The target was ferrous iron transport protein A from Gammaproteobacteria.

Target sequence: MSLGARRRALISLNELPLGQRLRLVHIDGGRQLKQRLMALGISVGGELRVVQRRPGGVVVARSGNRVALGHGIAHKLLAEVIEP

Starting minibinder sequence: PSMIDEIFEKYEEELAELSKDGVNFARGVLEYDLEEARRAGGGESEEEVRRKLEKELEQIIRQLKKQQNK

Modelled complex:
């Protein structure tokens, strides 16, 4: 319900435009996934950019640090583009 | 063999801990970054580029291992 048509569609990191500033809005997973992502510096509200996208995953940049995210994780990360 | 092949041979044991999809993903990332480094022409020697790619691969392996269920 939180991702219904009434809100702007949240788009997974697997589908978002390269190079644009993004804000992570939702992690579609449980506590263990969120803890593992936090250990990688990835949390809701964080800013990032997708710098590479491949069938097996994406590479994002966060504050100058690059984090490789596998496809199975990246599709669970929903974000929105931040205005330039 | 290519620079990427040499790097992957060097890290063969660490790469064996990843799934085949993870290894293929890591290879694609390094191939792209190598191409970008050579195209940008930033004055880096091939040895400096290799060291950056090796450090990047180490980070990718650690990050992907943290995402696996084992």
């Amino acid at each position: 319900m939180s991702l219904g048509a009434r809100r702007r569609a949240l788009i997974s990191l697997n589908e978002l435009p390269l190079g644009q500033r993004l804000r992570l809005v939702h992690i579609d997973g449980g506590r263990q996934l969120k803890q593992r992502l936090m250990a990688l510096g990835i949390s809701v509200g964080g800013e990032l950019r997708v710098v590479q996208r491949r069938p097996g995953g994406v590479v994002v940049a966060r504050s100058g640090n690059r984090v490789a995210l596998g496809h199975g994780i990246a599709h669970k990360l929903l974000a929105e583009v931040i205005e330039p | 063999p290519s620079m990427i092949d040499e790097i992957f041979e060097k890290y063969e044991e660490e790469l064996a801990e990843l799934s085949k999809d993870g290894v293929n993903f890591a290879r694609g990332v390094l191939e792209y970054d190598l191409e970008e480094a050579r195209r940008a022409g930033g004055g880096e020697s091939e040895e400096e580029v290799r060291r950056k790619l090796e450090k990047e691969l180490e980070q990718i392996i650690r990050q992907l291992k943290k995402q696996q269920n084992k």

All structures and effects were computed rather than measured, with each outcome drawn from a comparison of predicted interfaces.

## Variant 1

The starting binder, as the first working design, received three swaps: F to S at position 25, V to Y at 29 and K to M at 66. In its second helix, F25 had lain against target R54, G56, G57, V58 and A68, and V29 against target Q52 and V59. In its third, K66 had touched target L40.

The predicted effect on binding was strongly detrimental, and the swaps were dropped. No reliable pose emerged. Serine may have left the ring's site empty, or tyrosine may have crowded the target's strands, but neither was tested alone.

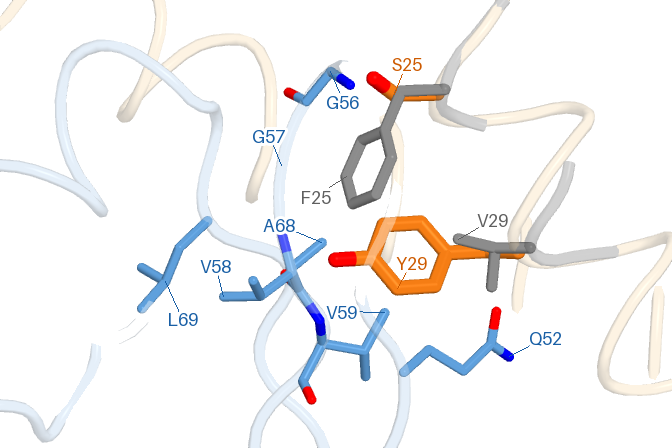
F to S at 25 and V to Y at 29, overlaid on the earlier pose near target Q52, G56 to V59 and A68, with old side chains gray, new ones orange and target residues blue. Throughout, dashed lines are the polar contacts of just the one model drawn; the text counts only contacts that most of the models share.

## Variant 2

The swaps were G to N at position 22, F to L at 25 and K to I at 66. Binder G22 had made no steady contact, while F25 had covered the patch around target G57 and K66 had met target L40.

With these swaps, affinity was expected to increase greatly, and this became the working design. Binder I66 packed against target R36 and L40 and hydrogen-bonded to R36 through its backbone. N22 grazed target G70, L25 kept only target R54, G56 and G57, and V29 lost target Q52. Replacing a positive lysine with a hydrophobic residue beside an arginine and a leucine plausibly helped, though the gain belonged to all three swaps together.

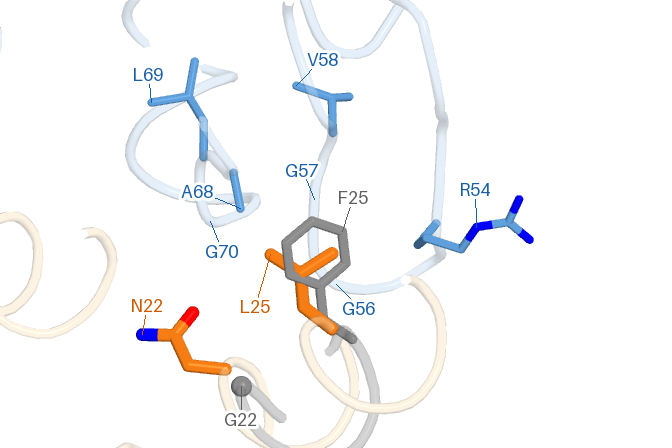
F to L at 25 and G to N at 22, beside target R54, G56, G57 and G70.

## Variant 3

V went to H at position 29, where the valine had rested on target V59.

Predicted affinity went down sharply, so valine stayed. The binder could not be placed with confidence. A larger, polar ring probably fitted poorly where two small hydrophobic side chains had met.

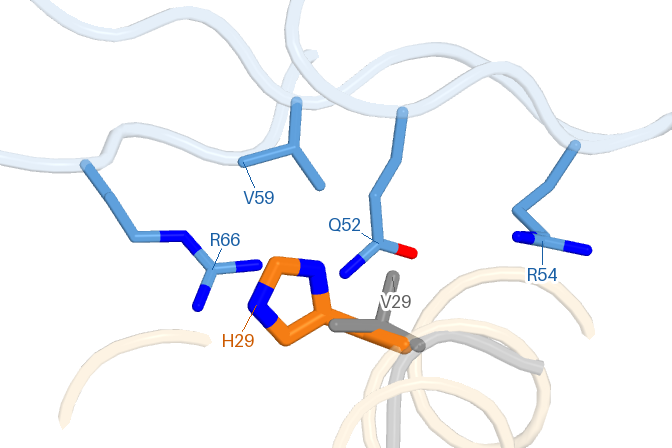
V to H at 29, overlaid on the earlier pose near target Q52, R54, V59 and R66.

## Variant 4

This variant combined D to P at position 21 with Y to M at 32. Binder D21 had brushed target G56, and Y32 had leaned on target Q52 and R54.

The model said the pair greatly weakened the interface, and it was set aside. There was no dependable pose to inspect. Proline could have disturbed the second helix, and methionine lacked the flat ring that had covered two long polar side chains; either might have been responsible.

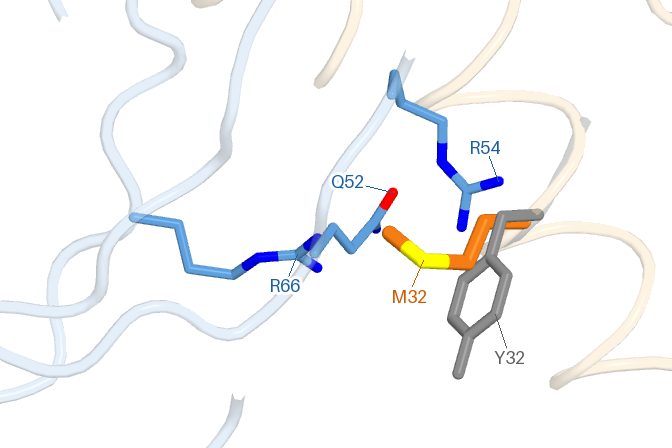
Y to M at 32, overlaid on the earlier pose near target Q52, R54 and R66.

## Variant 5

K went to Q at position 70, the binder's C-terminal residue, which had held no steady contact with the target.

The sequence containing Q70 was predicted to bind more tightly and became the working design. The glutamine made only glancing contact with target R36. Removing a positive side chain near that arginine may have mattered more than the contact itself.

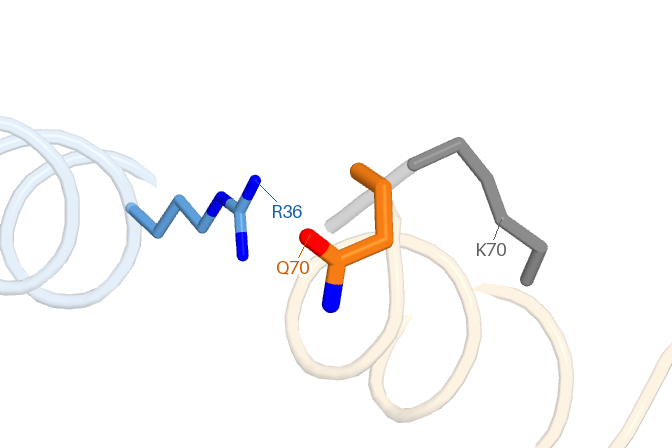
K to Q at 70, beside target R36.

## Variant 6

D went to E at position 21. In the current working design, this aspartate had no consistent partner on the target.

As far as predicted binding went, the swap was about neutral, and D21 was retained. The glutamate just reached target G56 and H71. Keeping the same charge at the rim of the interface probably changed little.

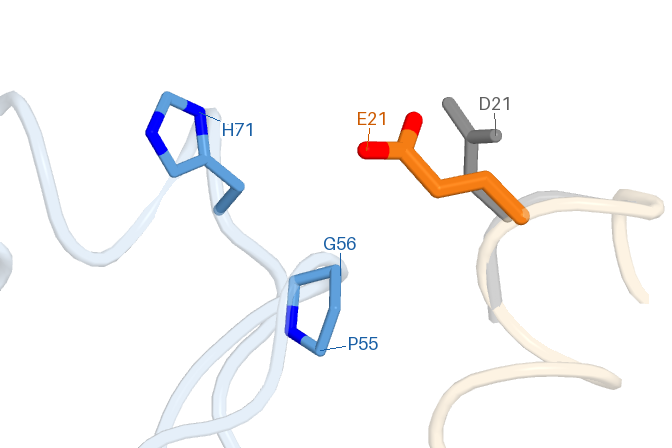
D to E at 21, beside target P55, G56 and H71.

## Variant 7

The swaps were I to M at position 60 and N to S at 69. Binder I60, in the third helix, had sat on target A68, and the backbone of N69, in the tail, had hydrogen-bonded to target R36.

The computed effect on binding was highly unfavorable, and neither swap was kept. M60 still touched target A68 and S69 kept the backbone bond, so the contacts did not explain the loss.

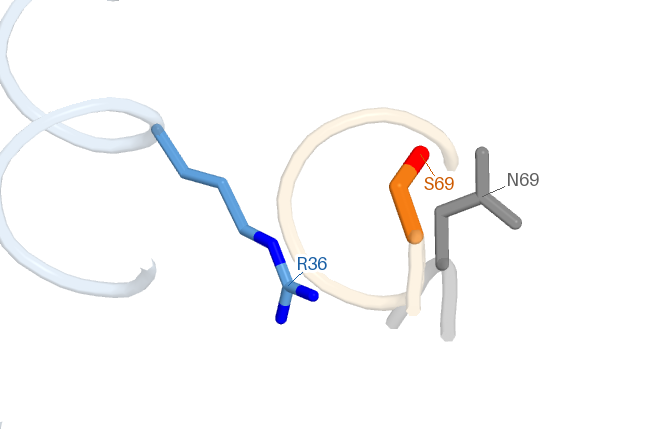
N to S at 69, beside target R36.

## Variant 8

L went to R at position 25. The leucine had nestled against target R54, G56 and G57, where two strands meet a short loop.

With arginine there, affinity was expected to fall steeply, and the working design stood. No trustworthy pose was found. The exposed glycine backbone probably favored nonpolar cover, and a positive charge may also have been repelled by target R54.

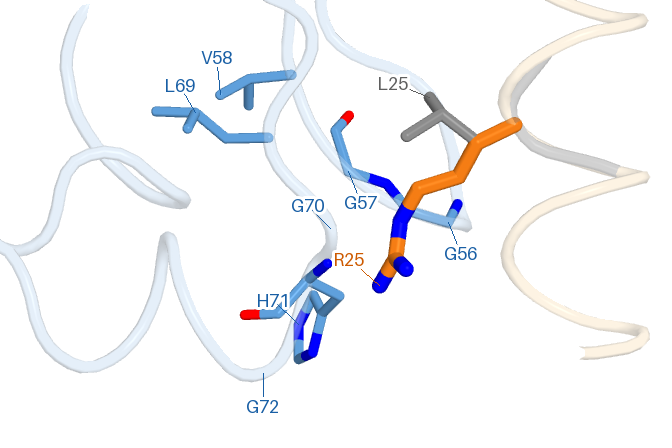
L to R at 25, overlaid on the earlier pose near target G56 to V58 and L69 to G72.

## Variant 9

D went to N at position 33, in the second helix. The aspartate had formed a hydrogen bond with target Q52 and a salt bridge with target R66.

Predicted affinity dropped a long way, so D33 stayed. The binder's placement became uncertain. Asparagine is nearly the same size and can still hydrogen-bond, which pointed to the negative charge facing target R66 as the important feature.

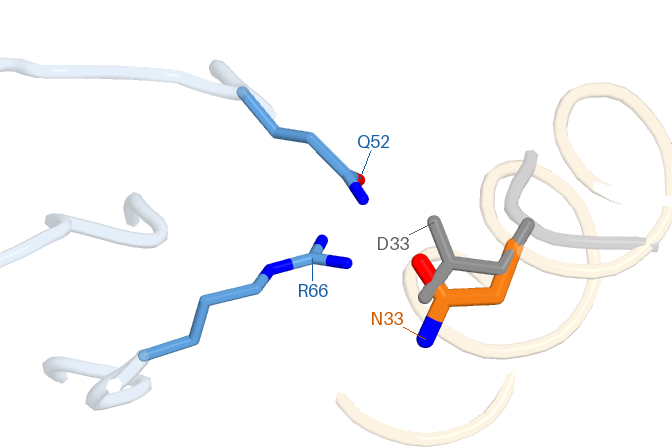
D to N at 33, overlaid on the earlier pose near target Q52 and R66.

## Variant 10

Three swaps came together: D to Y at position 33, E to D at 56 and Q to S at 63. Binder D33 and E56 had both formed salt bridges with target R66, and D33 had also bonded to target Q52. Q63 had packed against target L40 and V67 while hydrogen-bonding to the target backbone at R66 and A68.

The model indicated a much weaker interface, and the variant was discarded. Y33 lay against target R66, D56 had no steady contact, and S63 kept only the bond to target A68. Binder E36 gained a salt bridge to target R66, while I60 lost target A68. The new bridge apparently could not make up for the original pair and the lost packing.

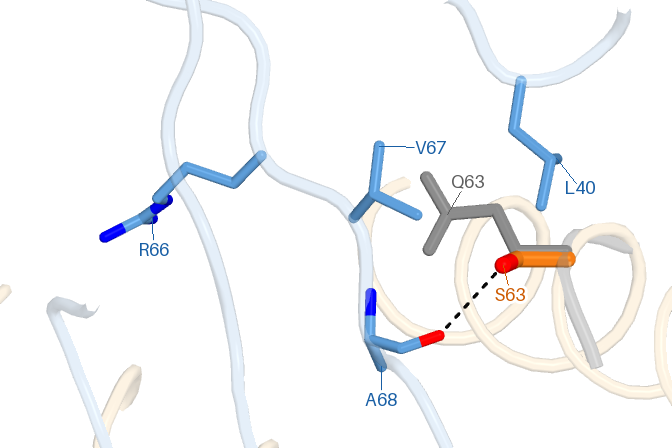
Q to S at 63, beside target L40, R66, V67 and A68.

## Variant 11

The swaps were L to I at position 25 and I to T at 66. Binder L25 had touched target R54, G56 and G57, and I66 had touched R36 and L40 on a target helix.

This sequence was predicted to bind far more loosely and was not carried forward. It gave no convincing pose. Branching close to the backbone at 25 may have fitted the loop badly, or the smaller, polar threonine may have covered target L40 poorly.

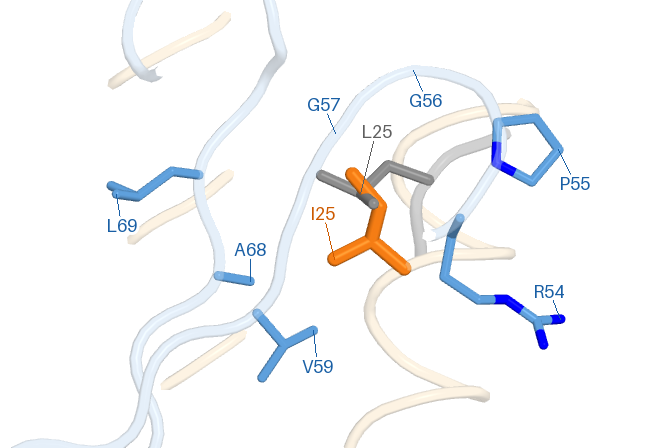
L to I at 25, beside target R54 to G57, V59 and A68.

## Variant 12

This variant carried D to Y at position 33, Q to M at 67 and N to Y at 69. Binder D33 had engaged target Q52 and R66. Q67 had lain among target L40, L69 and I73, hydrogen-bonding to the target backbone at A68 and G70. The backbones of binder Q67 and N69 had both bonded to target R36.

For modelled binding, the combination was severely detrimental, and it was rejected. No pose could be trusted. Losing the charge at 33 might have sufficed, as variant 9 suggested, and methionine also lacked the amide needed to bond with the target's strand.

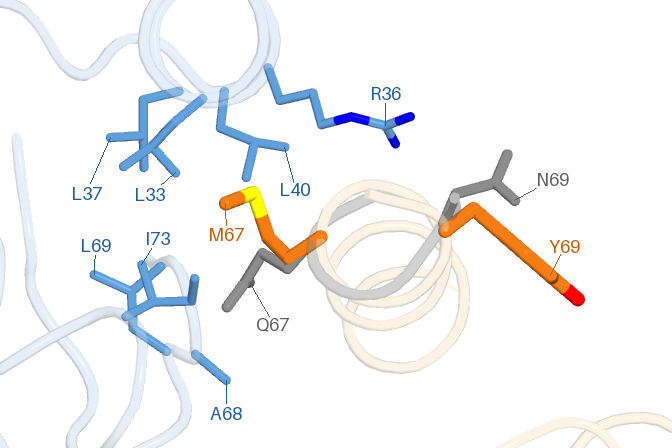
Q to M at 67 and N to Y at 69, beside target R36, L40, A68, L69 and I73.

## Variant 13

The swaps were L to Y at position 25, Q to R at 63 and L to P at 64. Binder L25 had covered the loop around target G56, Q63 had gripped target L40 and the strand from R66 to A68, and L64 had skimmed target A68 and G70.

The predicted effect on binding was very damaging, and the working design was unchanged. The binder adopted a different pose, with Y25 against target R23, V25, V44 and G45, and neither R63 nor P64 in steady contact. Proline inside the third helix and loss of the glutamine's hydrogen bonds could each have undone the original arrangement, so this said little about tyrosine itself.

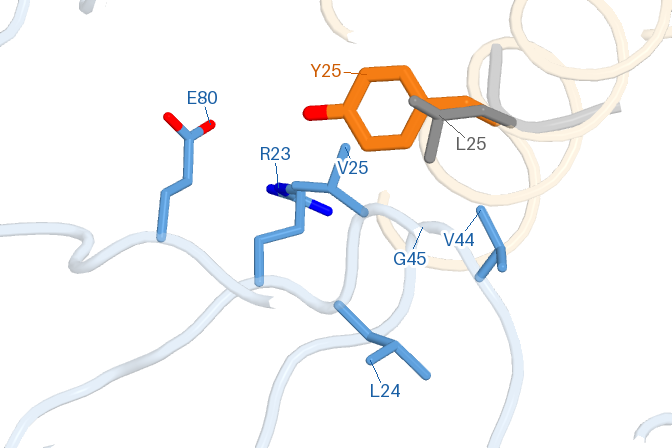
L to Y at 25, with the old binder overlaid on the new pose near target R23, V25, V44 and G45.

## Variant 14

D to Q at position 33 was paired with Q to D at 59. Binder D33 had bonded to target Q52 and R66, whereas Q59, in the third helix, had no regular target contact.

Given both swaps, affinity was expected to decrease greatly, and both were dropped. The predicted placement was unreliable. Another neutral amide at 33 presumably forfeited the salt bridge, and an acid at 59 did not appear to replace it.

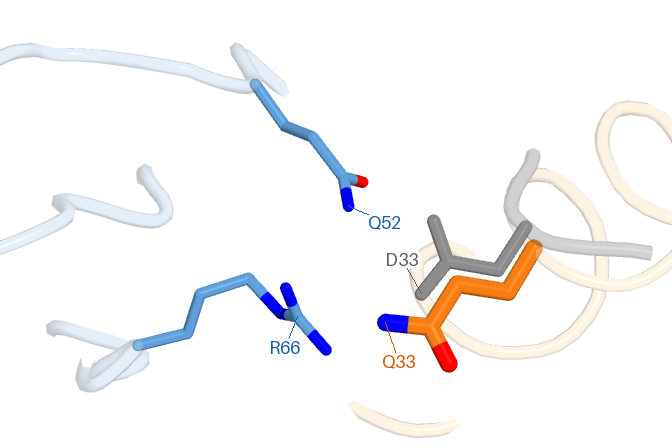
D to Q at 33, beside target Q52 and R66.

## Variant 15

The swaps were E to V at position 56 and I to V at 66. Binder E56 had supplied the third helix's salt bridge to target R66, and I66 had rested on target R36 and L40.

Predicted affinity went far down, and the variant was set aside. No well-defined pose remained. Loss of the charge at 56 was a likely cause, though the shorter side chain at 66 could have contributed.

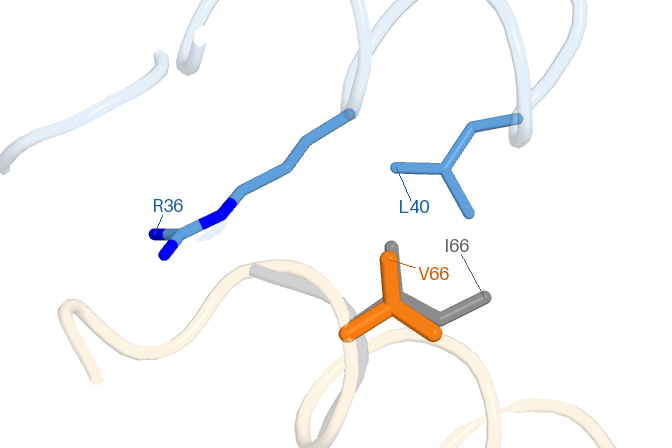
I to V at 66, overlaid on the earlier pose near target R36 and L40.

## Variant 16

Y went to E at position 32, where the ring had lain against target Q52.

According to the model, the swap weakened the interface substantially, so tyrosine stayed. E32 still touched target Q52 and even added a salt bridge with target R54, so the contacts alone did not account for the result. An exposed ion pair may have been worth less than a broad aromatic surface.

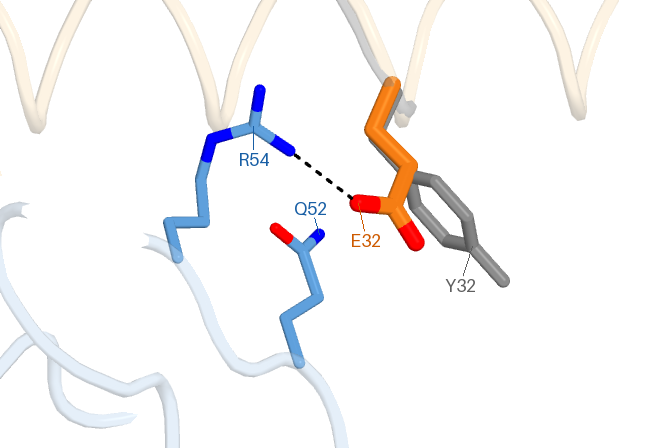
Y to E at 32, beside target Q52 and R54.

## Variant 17

The swaps were L to F at position 25 and G to Q at 28. Binder L25 had contacted target R54, G56 and G57, while G28, one helical turn along, had only brushed target Q52 and R54.

The sequence containing both was predicted to bind more tightly and became the working design. F25 kept the leucine's partners and added target V58, A68, L69 and G70. Q28 packed against target R54 and P55 and hydrogen-bonded to the backbone of target G56. Fuller coverage of the loop and adjacent strands probably explained the gain, although the two contributions were not separated.

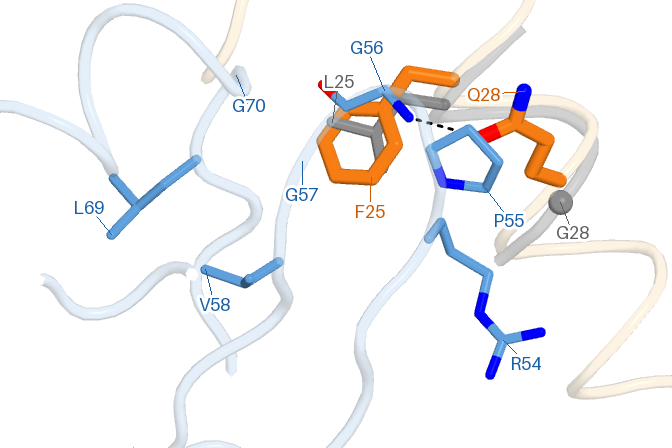
L to F at 25 and G to Q at 28, beside target R54 to V58, L69 and G70.

## What the predictions favored

Variant 17 was the best design overall, with far stronger predicted binding than the start. It carried G to N at 22, G to Q at 28, K to I at 66 and K to Q at 70, with position 25 back at phenylalanine.

Final sequence: PSMIDEIFEKYEEELAELSKDNVNFARQVLEYDLEEARRAGGGESEEEVRRKLEKELEQIIRQLKIQQNQ

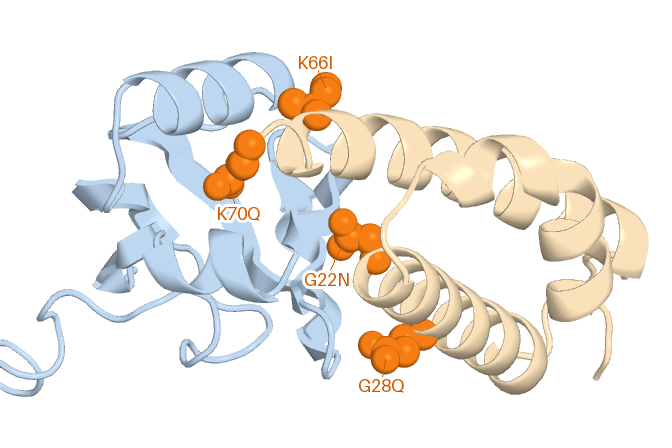
The final complex, with the target pale blue, the binder pale orange and side chains that differ from the start as orange spheres.

On the binder's second helix, the predictions favored a hydrophobic residue at 25 over target G56 and G57, at best phenylalanine accompanied by glutamine at 28. They also favored a compact valine at 29 against target V59 and tyrosine at 32 over target Q52 and R54. Target R66 was best met by acids from both helices, D33 and E56, with the clearest evidence at 33.

On the third helix, the favored designs kept I60 on target A68 and glutamines at 63 and 67 bonded to the target's strand backbone, although these were only varied alongside other swaps. Near target R36 and L40, they carried uncharged side chains: isoleucine at 66 and glutamine at 70 in the tail.

The predictions argued most directly against arginine at 25, histidine at 29, glutamate at 32 and removal of the charge at 33. Prolines in the contacting helices also looked best avoided, though they appeared only in combinations.